# Side-chain preferences of a minibinder against a family 2 glycosyl transferase

The target is a family 2 glycosyl transferase from Cyanobacteriota, possibly a single domain of it.

Target sequence: MPTNFYDDLIDNPTPRCPCMLVLDVSGSMDGEPIKELNEGVNQFIQAVMQDDFASYAVDIGIITFGGKAQEIVPIKSVQQVDVSTLSATGSTPMGEAVNKAIQVLEKRKQEYKNSGVSYYQPWLVLMSDGEPTDNYKVAATKLRQLAETRKMLVIAVGIGDSCNFSKLSEFCPSDNPPRQLTGLKFQEFFKWLSQSVGEVITKSTPGVSFQATQSTNGWESF

Starting minibinder: MLTYEEVREKMKELLLEAIKKIGELKKVDAQSLRYLSFFIKEYNKLVANPGISDEEASEKYKFYDMIFKFFLIYLKNYKEELKKKEELENN

Folding the sequences together gives this model.
Amino acid sequence: MPTNFYDDLIDNPTPRCPCMLVLDVSGSMDGEPIKELNEGVNQFIQAVMQDDFASYAVDIGIITFGGKAQEIVPIKSVQQVDVSTLSATGSTPMGEAVNKAIQVLEKRKQEYKNSGVSYYQPWLVLMSDGEPTDNYKVAATKLRQLAETRKMLVIAVGIGDSCNFSKLSEFCPSDNPPRQLTGLKFQEFFKWLSQSVGEVITKSTPGVSFQATQSTNGWESF
Amino acid sequence: MLTYEEVREKMKELLLEAIKKIGELKKVDAQSLRYLSFFIKEYNKLVANPGISDEEASEKYKFYDMIFKFFLIYLKNYKEELKKKEELENN
Repeated sequence: MPTNFYDDLIDNPTPRCPCMLVLDVSGSMDGEPIKELNEGVNQFIQAVMQDDFASYAVDIGIITFGGKAQEIVPIKSVQQVDVSTLSATGSTPMGEAVNKAIQVLEKRKQEYKNSGVSYYQPWLVLMSDGEPTDNYKVAATKLRQLAETRKMLVIAVGIGDSCNFSKLSEFCPSDNPPRQLTGLKFQEFFKWLSQSVGEVITKSTPGVSFQATQSTNGWESF
Repeated sequence: MLTYEEVREKMKELLLEAIKKIGELKKVDAQSLRYLSFFIKEYNKLVANPGISDEEASEKYKFYDMIFKFFLIYLKNYKEELKKKEELENN
């Protein structure tokens, strides 16, 4: 029986950029925040899909945390991603979500190595409107250490005025602290994110650390 | 839409160009070889299956050509990194 089918890691030789979205969907996100988050995530995926190069090189995974941490999109080529509408509920198990994201990225890196696929520095985007409700410190320390050794680019975004930036900053290296999202400007943030990842694909090679230095285009509070 | 023969000739030209560009590198890395393996493999598959439709052949060429554009961008960036490493080692 013929089994010739498209296998993205075998049939596409381009280096990959793995991008994990780790998104707060706790109860405080109910209403306009979760609606704007959903629109921003969909726009991000569409923007990456419309980029001739990023659409072949970007892998996206999505983990949400609200009550529990849950992998809602297993990390895979952006061309294969389908995102269900997110709903707000529950507590804020941020440490659990970050641990799960690190595990997913480490497994994906092994899949790249097993397939002979080169990859760019992985990205982890952490968005929250509150503070962790779980025992987060081990996860925060691990993620910060990965960022400090440039094994991961960590982008942490606090949504609105109620986010605990002190606790969120524990997940970040000192040279890339958490940023505040102005209002509910998820669309502007995700547009900036898609442009930043596209720049990595066209302006760098795998194995060289890349720091995001692009203008925030007004989505970040100043 | 291209005929099968036109596709075969165009993919051969891109394969030969890829070989030439890799031969110009001072150091050949694994990613460059991964691109070359793709170009060889896809060309050989096309030659081995002359019964495919012109439409299917044209679709294979579109993908092959897109990957070739990635290859050119990769090589440009890789050559720039090799030059920077040489300058640092010579200082």

All structures and outcomes described here come from computation, and none has been measured.

## Aromatic and polar contacts of helices 2 and 3

The Y35T variant's predicted grip on the target is no tighter or looser than before. Tyr35, on binder helix 2, rests against target Pro13 and Thr14, whereas threonine only grazes Pro13. Added contacts between binder Gln31 and target Ser118 may compensate, and the working design keeps tyrosine.

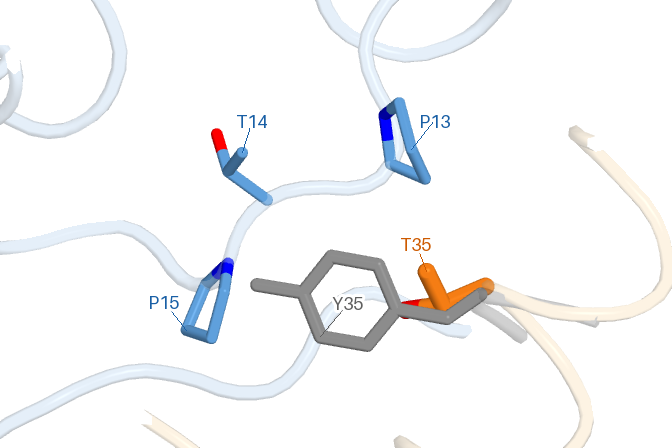
Y35T beside target Pro13, Thr14 and Pro15, with the old side chain gray, the new one orange and target residues blue. The close-ups each come from a single predicted structure, whose polar contacts are dashed; the text counts only contacts that most of the models share.

Once F70I is introduced, the design becomes a tighter binder in the model, and the replacement is kept. On helix 3, Phe70 reaches target Thr14, Phe53, Tyr56, Ala57 and Ile201, while isoleucine meets only Phe53 and Tyr56. A compact aliphatic group apparently fits this largely hydrophobic patch more comfortably than a ring.

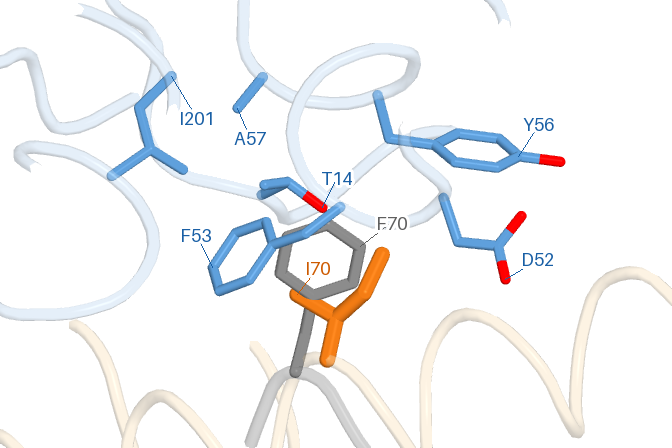
F70I among target Thr14, Phe53, Tyr56, Ala57 and Ile201.

The likely effect of N77E is that binding gets much weaker. Asn77, further along helix 3, hydrogen-bonds to the backbone of target Thr202 and touches Lys203 and Ser204. Glutamate retains only the Lys203 contact, plausibly because a carboxylate cannot donate a hydrogen bond as an amide can.

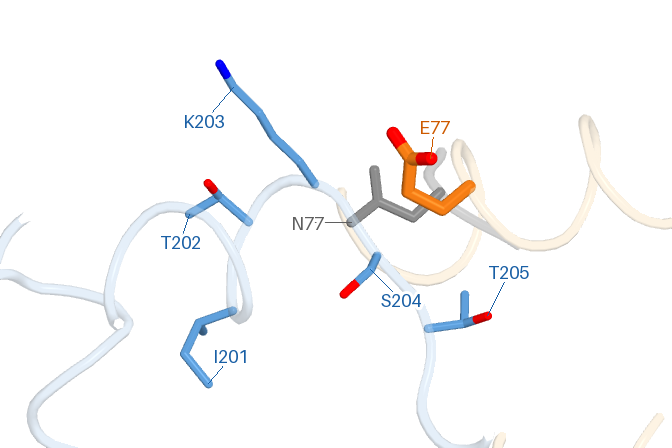
N77E beside target Thr202, Lys203 and Ser204.

The F63Y variant is predicted to bind less avidly than the working design. Either ring at this helix 3 position lies against target Tyr56, so the contacts do not explain the cost of the hydroxyl.

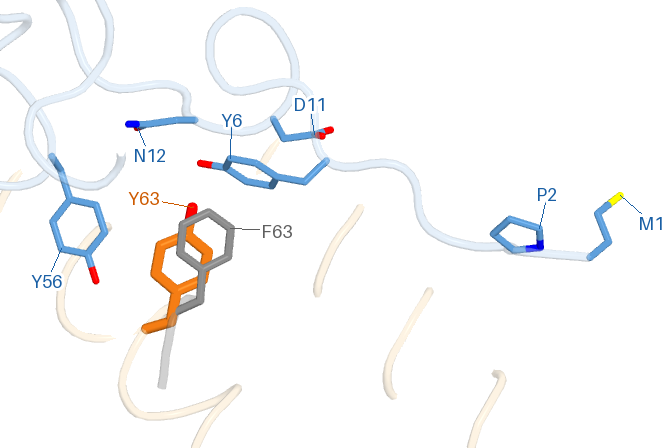
F63Y near target Asp11, Asn12 and Tyr56.

The modelled interaction made by the Y74T variant loses strength against the working design. Tyr74 on helix 3 leans on target Thr205, whereas threonine merely brushes Pro15, and binder Asn77 trades its backbone partner from target Thr202 to Ser204. Threonine is probably too short to support this loop.

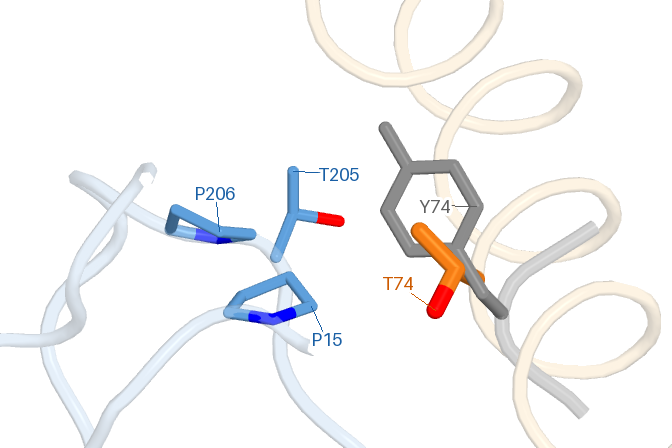
Y74T with target Pro15, Thr205 and Pro206.

## The surfaces around target Pro13 and Tyr56

The Y35F+F63R variant's computed grip is tighter than before, and it becomes the working design. Phe35 spans target Pro13, Thr14 and Pro15, where tyrosine in the preceding design meets only Pro13. Arg63 preserves the contact with target Tyr56 and adds a hydrogen bond to the Asp11 backbone. Either change could help, and their contributions cannot be separated.

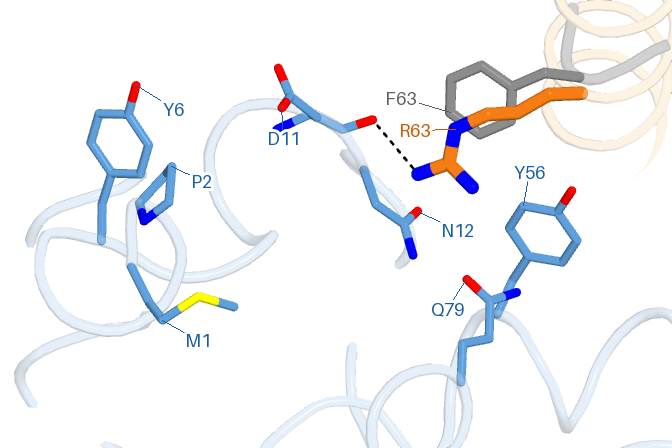
F63R among target Asp11, Tyr56 and Gln79.

Once Q31E+I70Y is introduced, the design is predicted to become a much weaker binder. Gln31 on helix 2 hydrogen-bonds to the backbones of target Pro13 and Ser118; glutamate loses both bonds but keeps one to the Ser118 side chain. Tyr70 meanwhile leaves target Tyr56 and reaches Pro15, Ala57 and Ile201. The missing donor, the added bulk or both may be responsible.

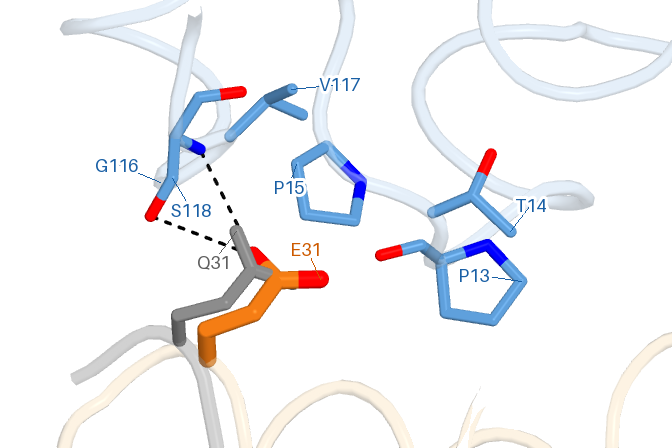
Q31E beside target Pro13, Pro15 and Ser118.

The expected effect of R63P+I70M is weaker binding. Pro63 still touches target Tyr56 but lacks arginine's bond to the Asp11 backbone, and proline may also distort helix 3. Met70 exchanges target Tyr56 for Ile201, while binder Asn77 loses its bond to target Thr202.

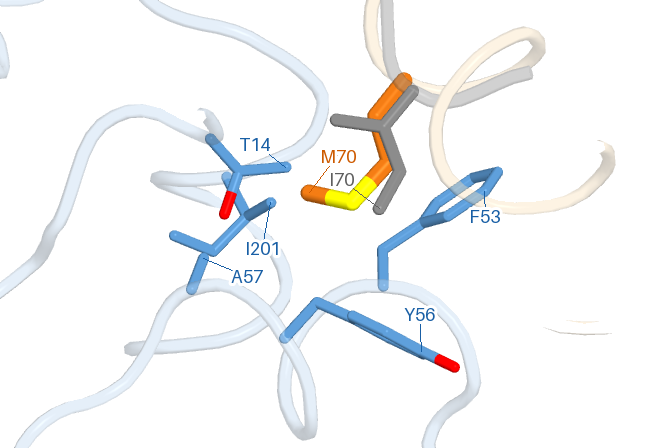
I70M, made alongside R63P, with target Phe53, Tyr56 and Ile201.

The K41G+I70M variant is predicted to bind about as well as the working design, which stays unchanged. Lys41 on helix 2 only skims target Ile10, so glycine gives up little, and Met70 holds target Thr14 and Phe53 while releasing Tyr56. Methionine thus seems tolerable, which casts suspicion on proline in the previous variant without isolating it.

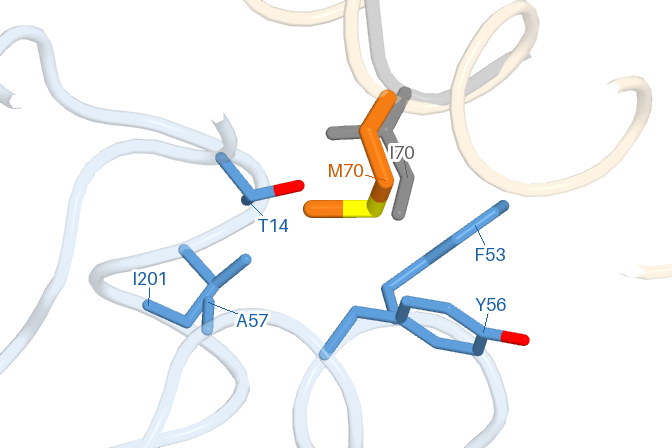
I70M, made alongside K41G, with target Thr14, Phe53 and Tyr56.

The computed interaction made by the M66K variant keeps the strength of the working design. Met66 on helix 3 lies against target Asp52, Phe53 and Tyr56; lysine forms a salt bridge with Asp52 and keeps Tyr56 but loses Phe53. The charge pair may simply offset the lost hydrophobic contact, and methionine stays.

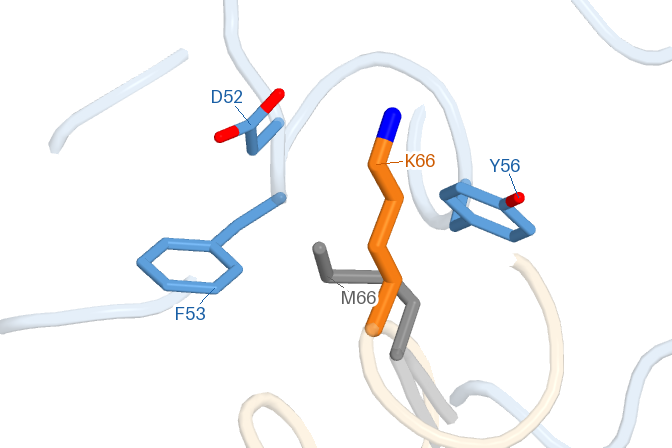
M66K facing target Asp52, Phe53 and Tyr56.

## The target's loops and the Phe53 patch

The Q31L+N77Y variant's modelled grip is looser than before. Leu31 touches target Pro15 but cannot make glutamine's hydrogen bonds to Pro13 and Ser118. Tyr77 still bonds to the backbone of target Thr202, but the bonds to Ser204 and Thr205 disappear. Reduced polar anchoring at either site could explain the decline.

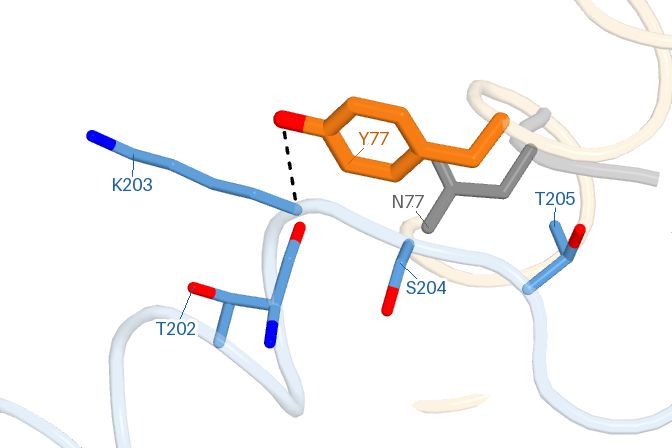
N77Y along target residues Thr202 to Thr205.

With R63E+E81A, the design is expected to become a weaker binder. Glu63 stays against target Tyr56 but loses the bond to the Asp11 backbone and places a negative charge near that acidic residue. On the same helix, Ala81 scarcely reaches target Thr205, which Glu81 contacts. Neither replacement can be blamed alone.

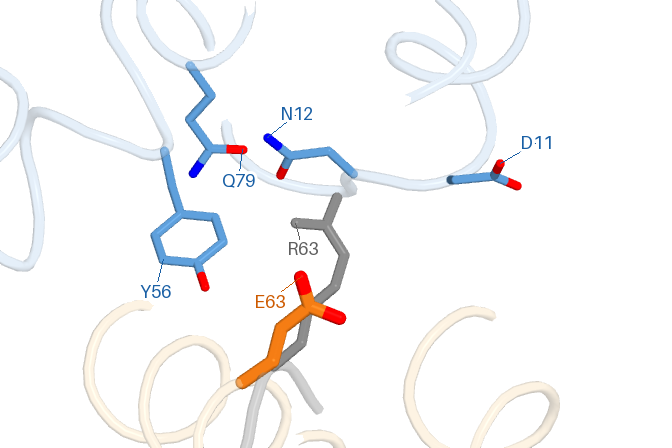
R63E near target Asp11, Tyr56 and Gln79.

The predicted effect of I70Y alone is that binding gets much weaker. Tyrosine gains target Pro15, Ala57 and Ile201, and even a hydrogen bond to Tyr120, but abandons Tyr56. The extra contacts may reflect crowding more than fit. This replacement could account for the large loss with Q31E+I70Y, leaving the effect of Q31E unresolved.

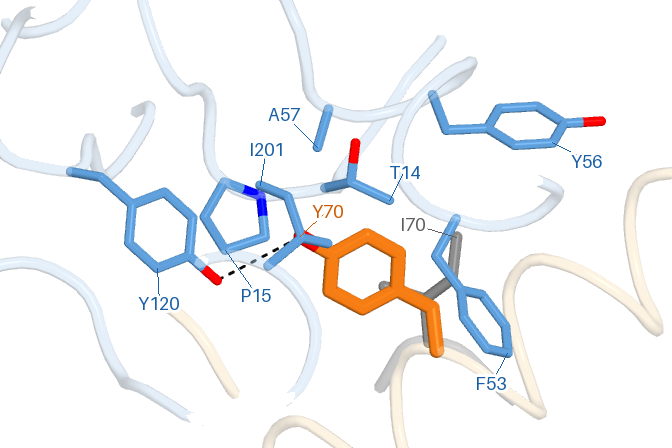
I70Y among target Phe53, Tyr56, Tyr120 and Ile201.

## Helix 2 opposite target Asp11

The F38Y+K45E variant is predicted to bind more avidly than the working design, and both helix 2 replacements are carried forward. Tyr38 covers target Asp11 and Pro13, as phenylalanine does. Lys45 has only a marginal contact with target Asp11 and Glu45 no lasting one, but binder Lys41 now forms a salt bridge to that aspartate. This indirect gain may explain the result, although neither replacement is tested alone.

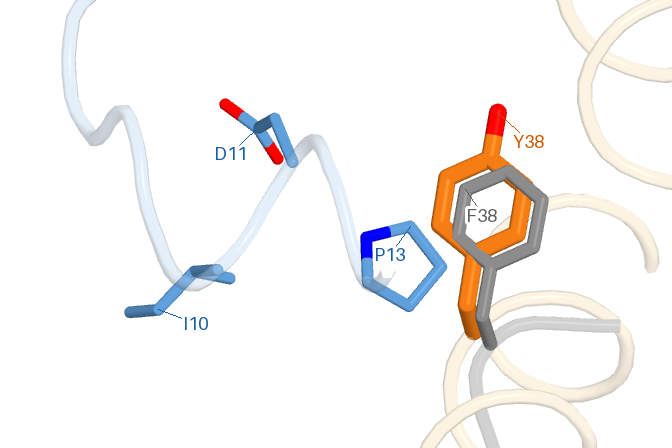
F38Y beside target Ile10, Asp11 and Pro13.

The modelled interaction made by the Y38I variant loses strength. Isoleucine still meets target Asp11 and Pro13, but binder Gln31 and Arg34 lose packing against target Ser118 and Gly116, respectively, and binder Arg63 loses its backbone bond to target Asp11. A ring here may help seat the surrounding interface.

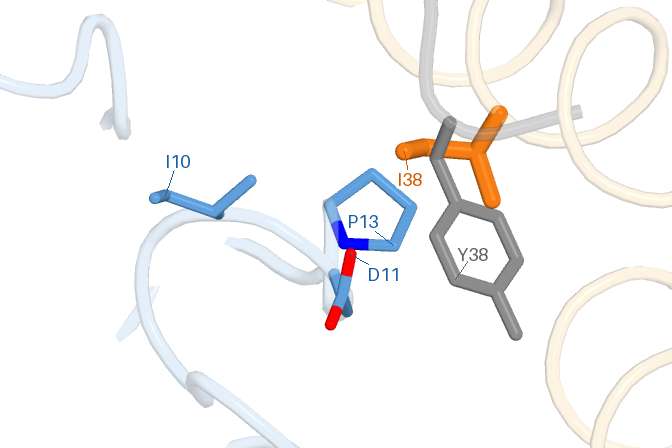
Y38I beside target Ile10, Asp11 and Pro13.

The E42D variant's predicted grip is no tighter or looser than before. Binder Glu42 sits close to the like charge of target Asp11, while the shorter aspartate makes no persistent contact. Any relief from repulsion may be offset by binder Asn77 losing its hold on target Ser204, and glutamate remains.

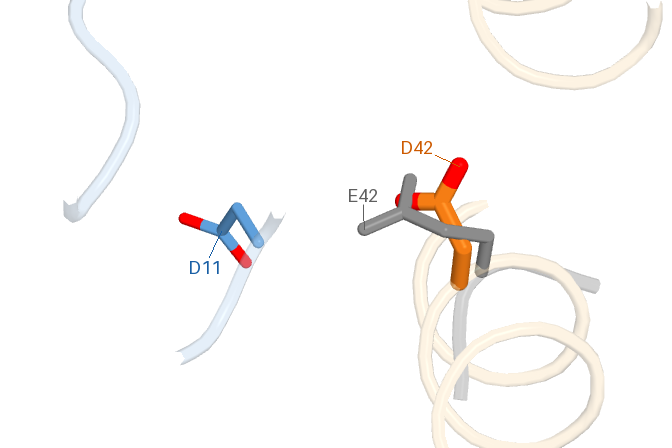
E42D with target Asp11.

## Helix 3 opposite target Phe53

Once M66V+I70W is introduced, the design becomes a weaker binder in the model. Val66 exchanges target Asp52 for Phe53. Trp70 reaches target Ala57 and Ile201 and bonds to the Phe53 backbone but loses Tyr56, and binder Asn77 releases target Ser204. The result is consistent with a poor fit for rings at position 70, although valine may contribute.

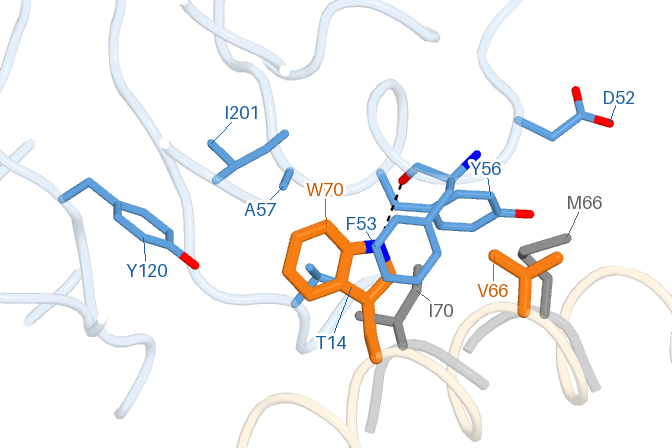
M66V+I70W among target Asp52, Phe53, Tyr56, Ala57 and Ile201.

## The interface as a whole

The best design carries Y35F+F38Y+K45E+F63R+F70I. Its interface is confidently modelled, and it is predicted to bind far better than the starting design.

Final sequence: MLTYEEVREKMKELLLEAIKKIGELKKVDAQSLRFLSYFIKEYNELVANPGISDEEASEKYKRYDMIFKIFLIYLKNYKEELKKKEELENN

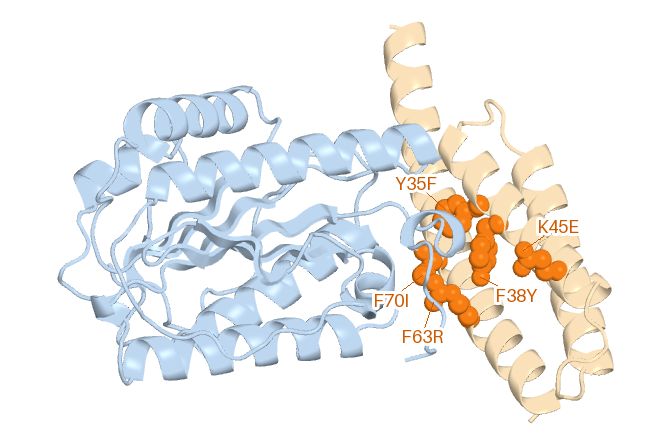
The final complex, with the target pale blue, the binder pale orange and side chains that differ from the start as orange spheres.

On binder helix 2, the predictions favor Phe35 and Tyr38 around target Pro13, with the clearer evidence for a ring at position 38. Binder Gln31 and Arg34 supply hydrogen bonds to the target backbone, and Lys41 pairs with target Asp11 in the presence of binder Tyr38 and Glu45.

On helix 3, they favor a compact aliphatic residue at position 70 against target Phe53 and Tyr56, a large side chain such as tyrosine at 74, and the amide of Asn77 beside the target backbone at Thr202. Arginine appears to suit position 63, although its benefit is seen only together with Phe35, and position 66 accepts methionine or lysine.

The predictions argue against aromatic residues at binder position 70, especially tyrosine, and against glutamate at 77, threonine at 74, isoleucine at 38 and tyrosine at 63. Paired replacements also suggest caution in removing the hydrogen-bond donors at positions 31 and 63.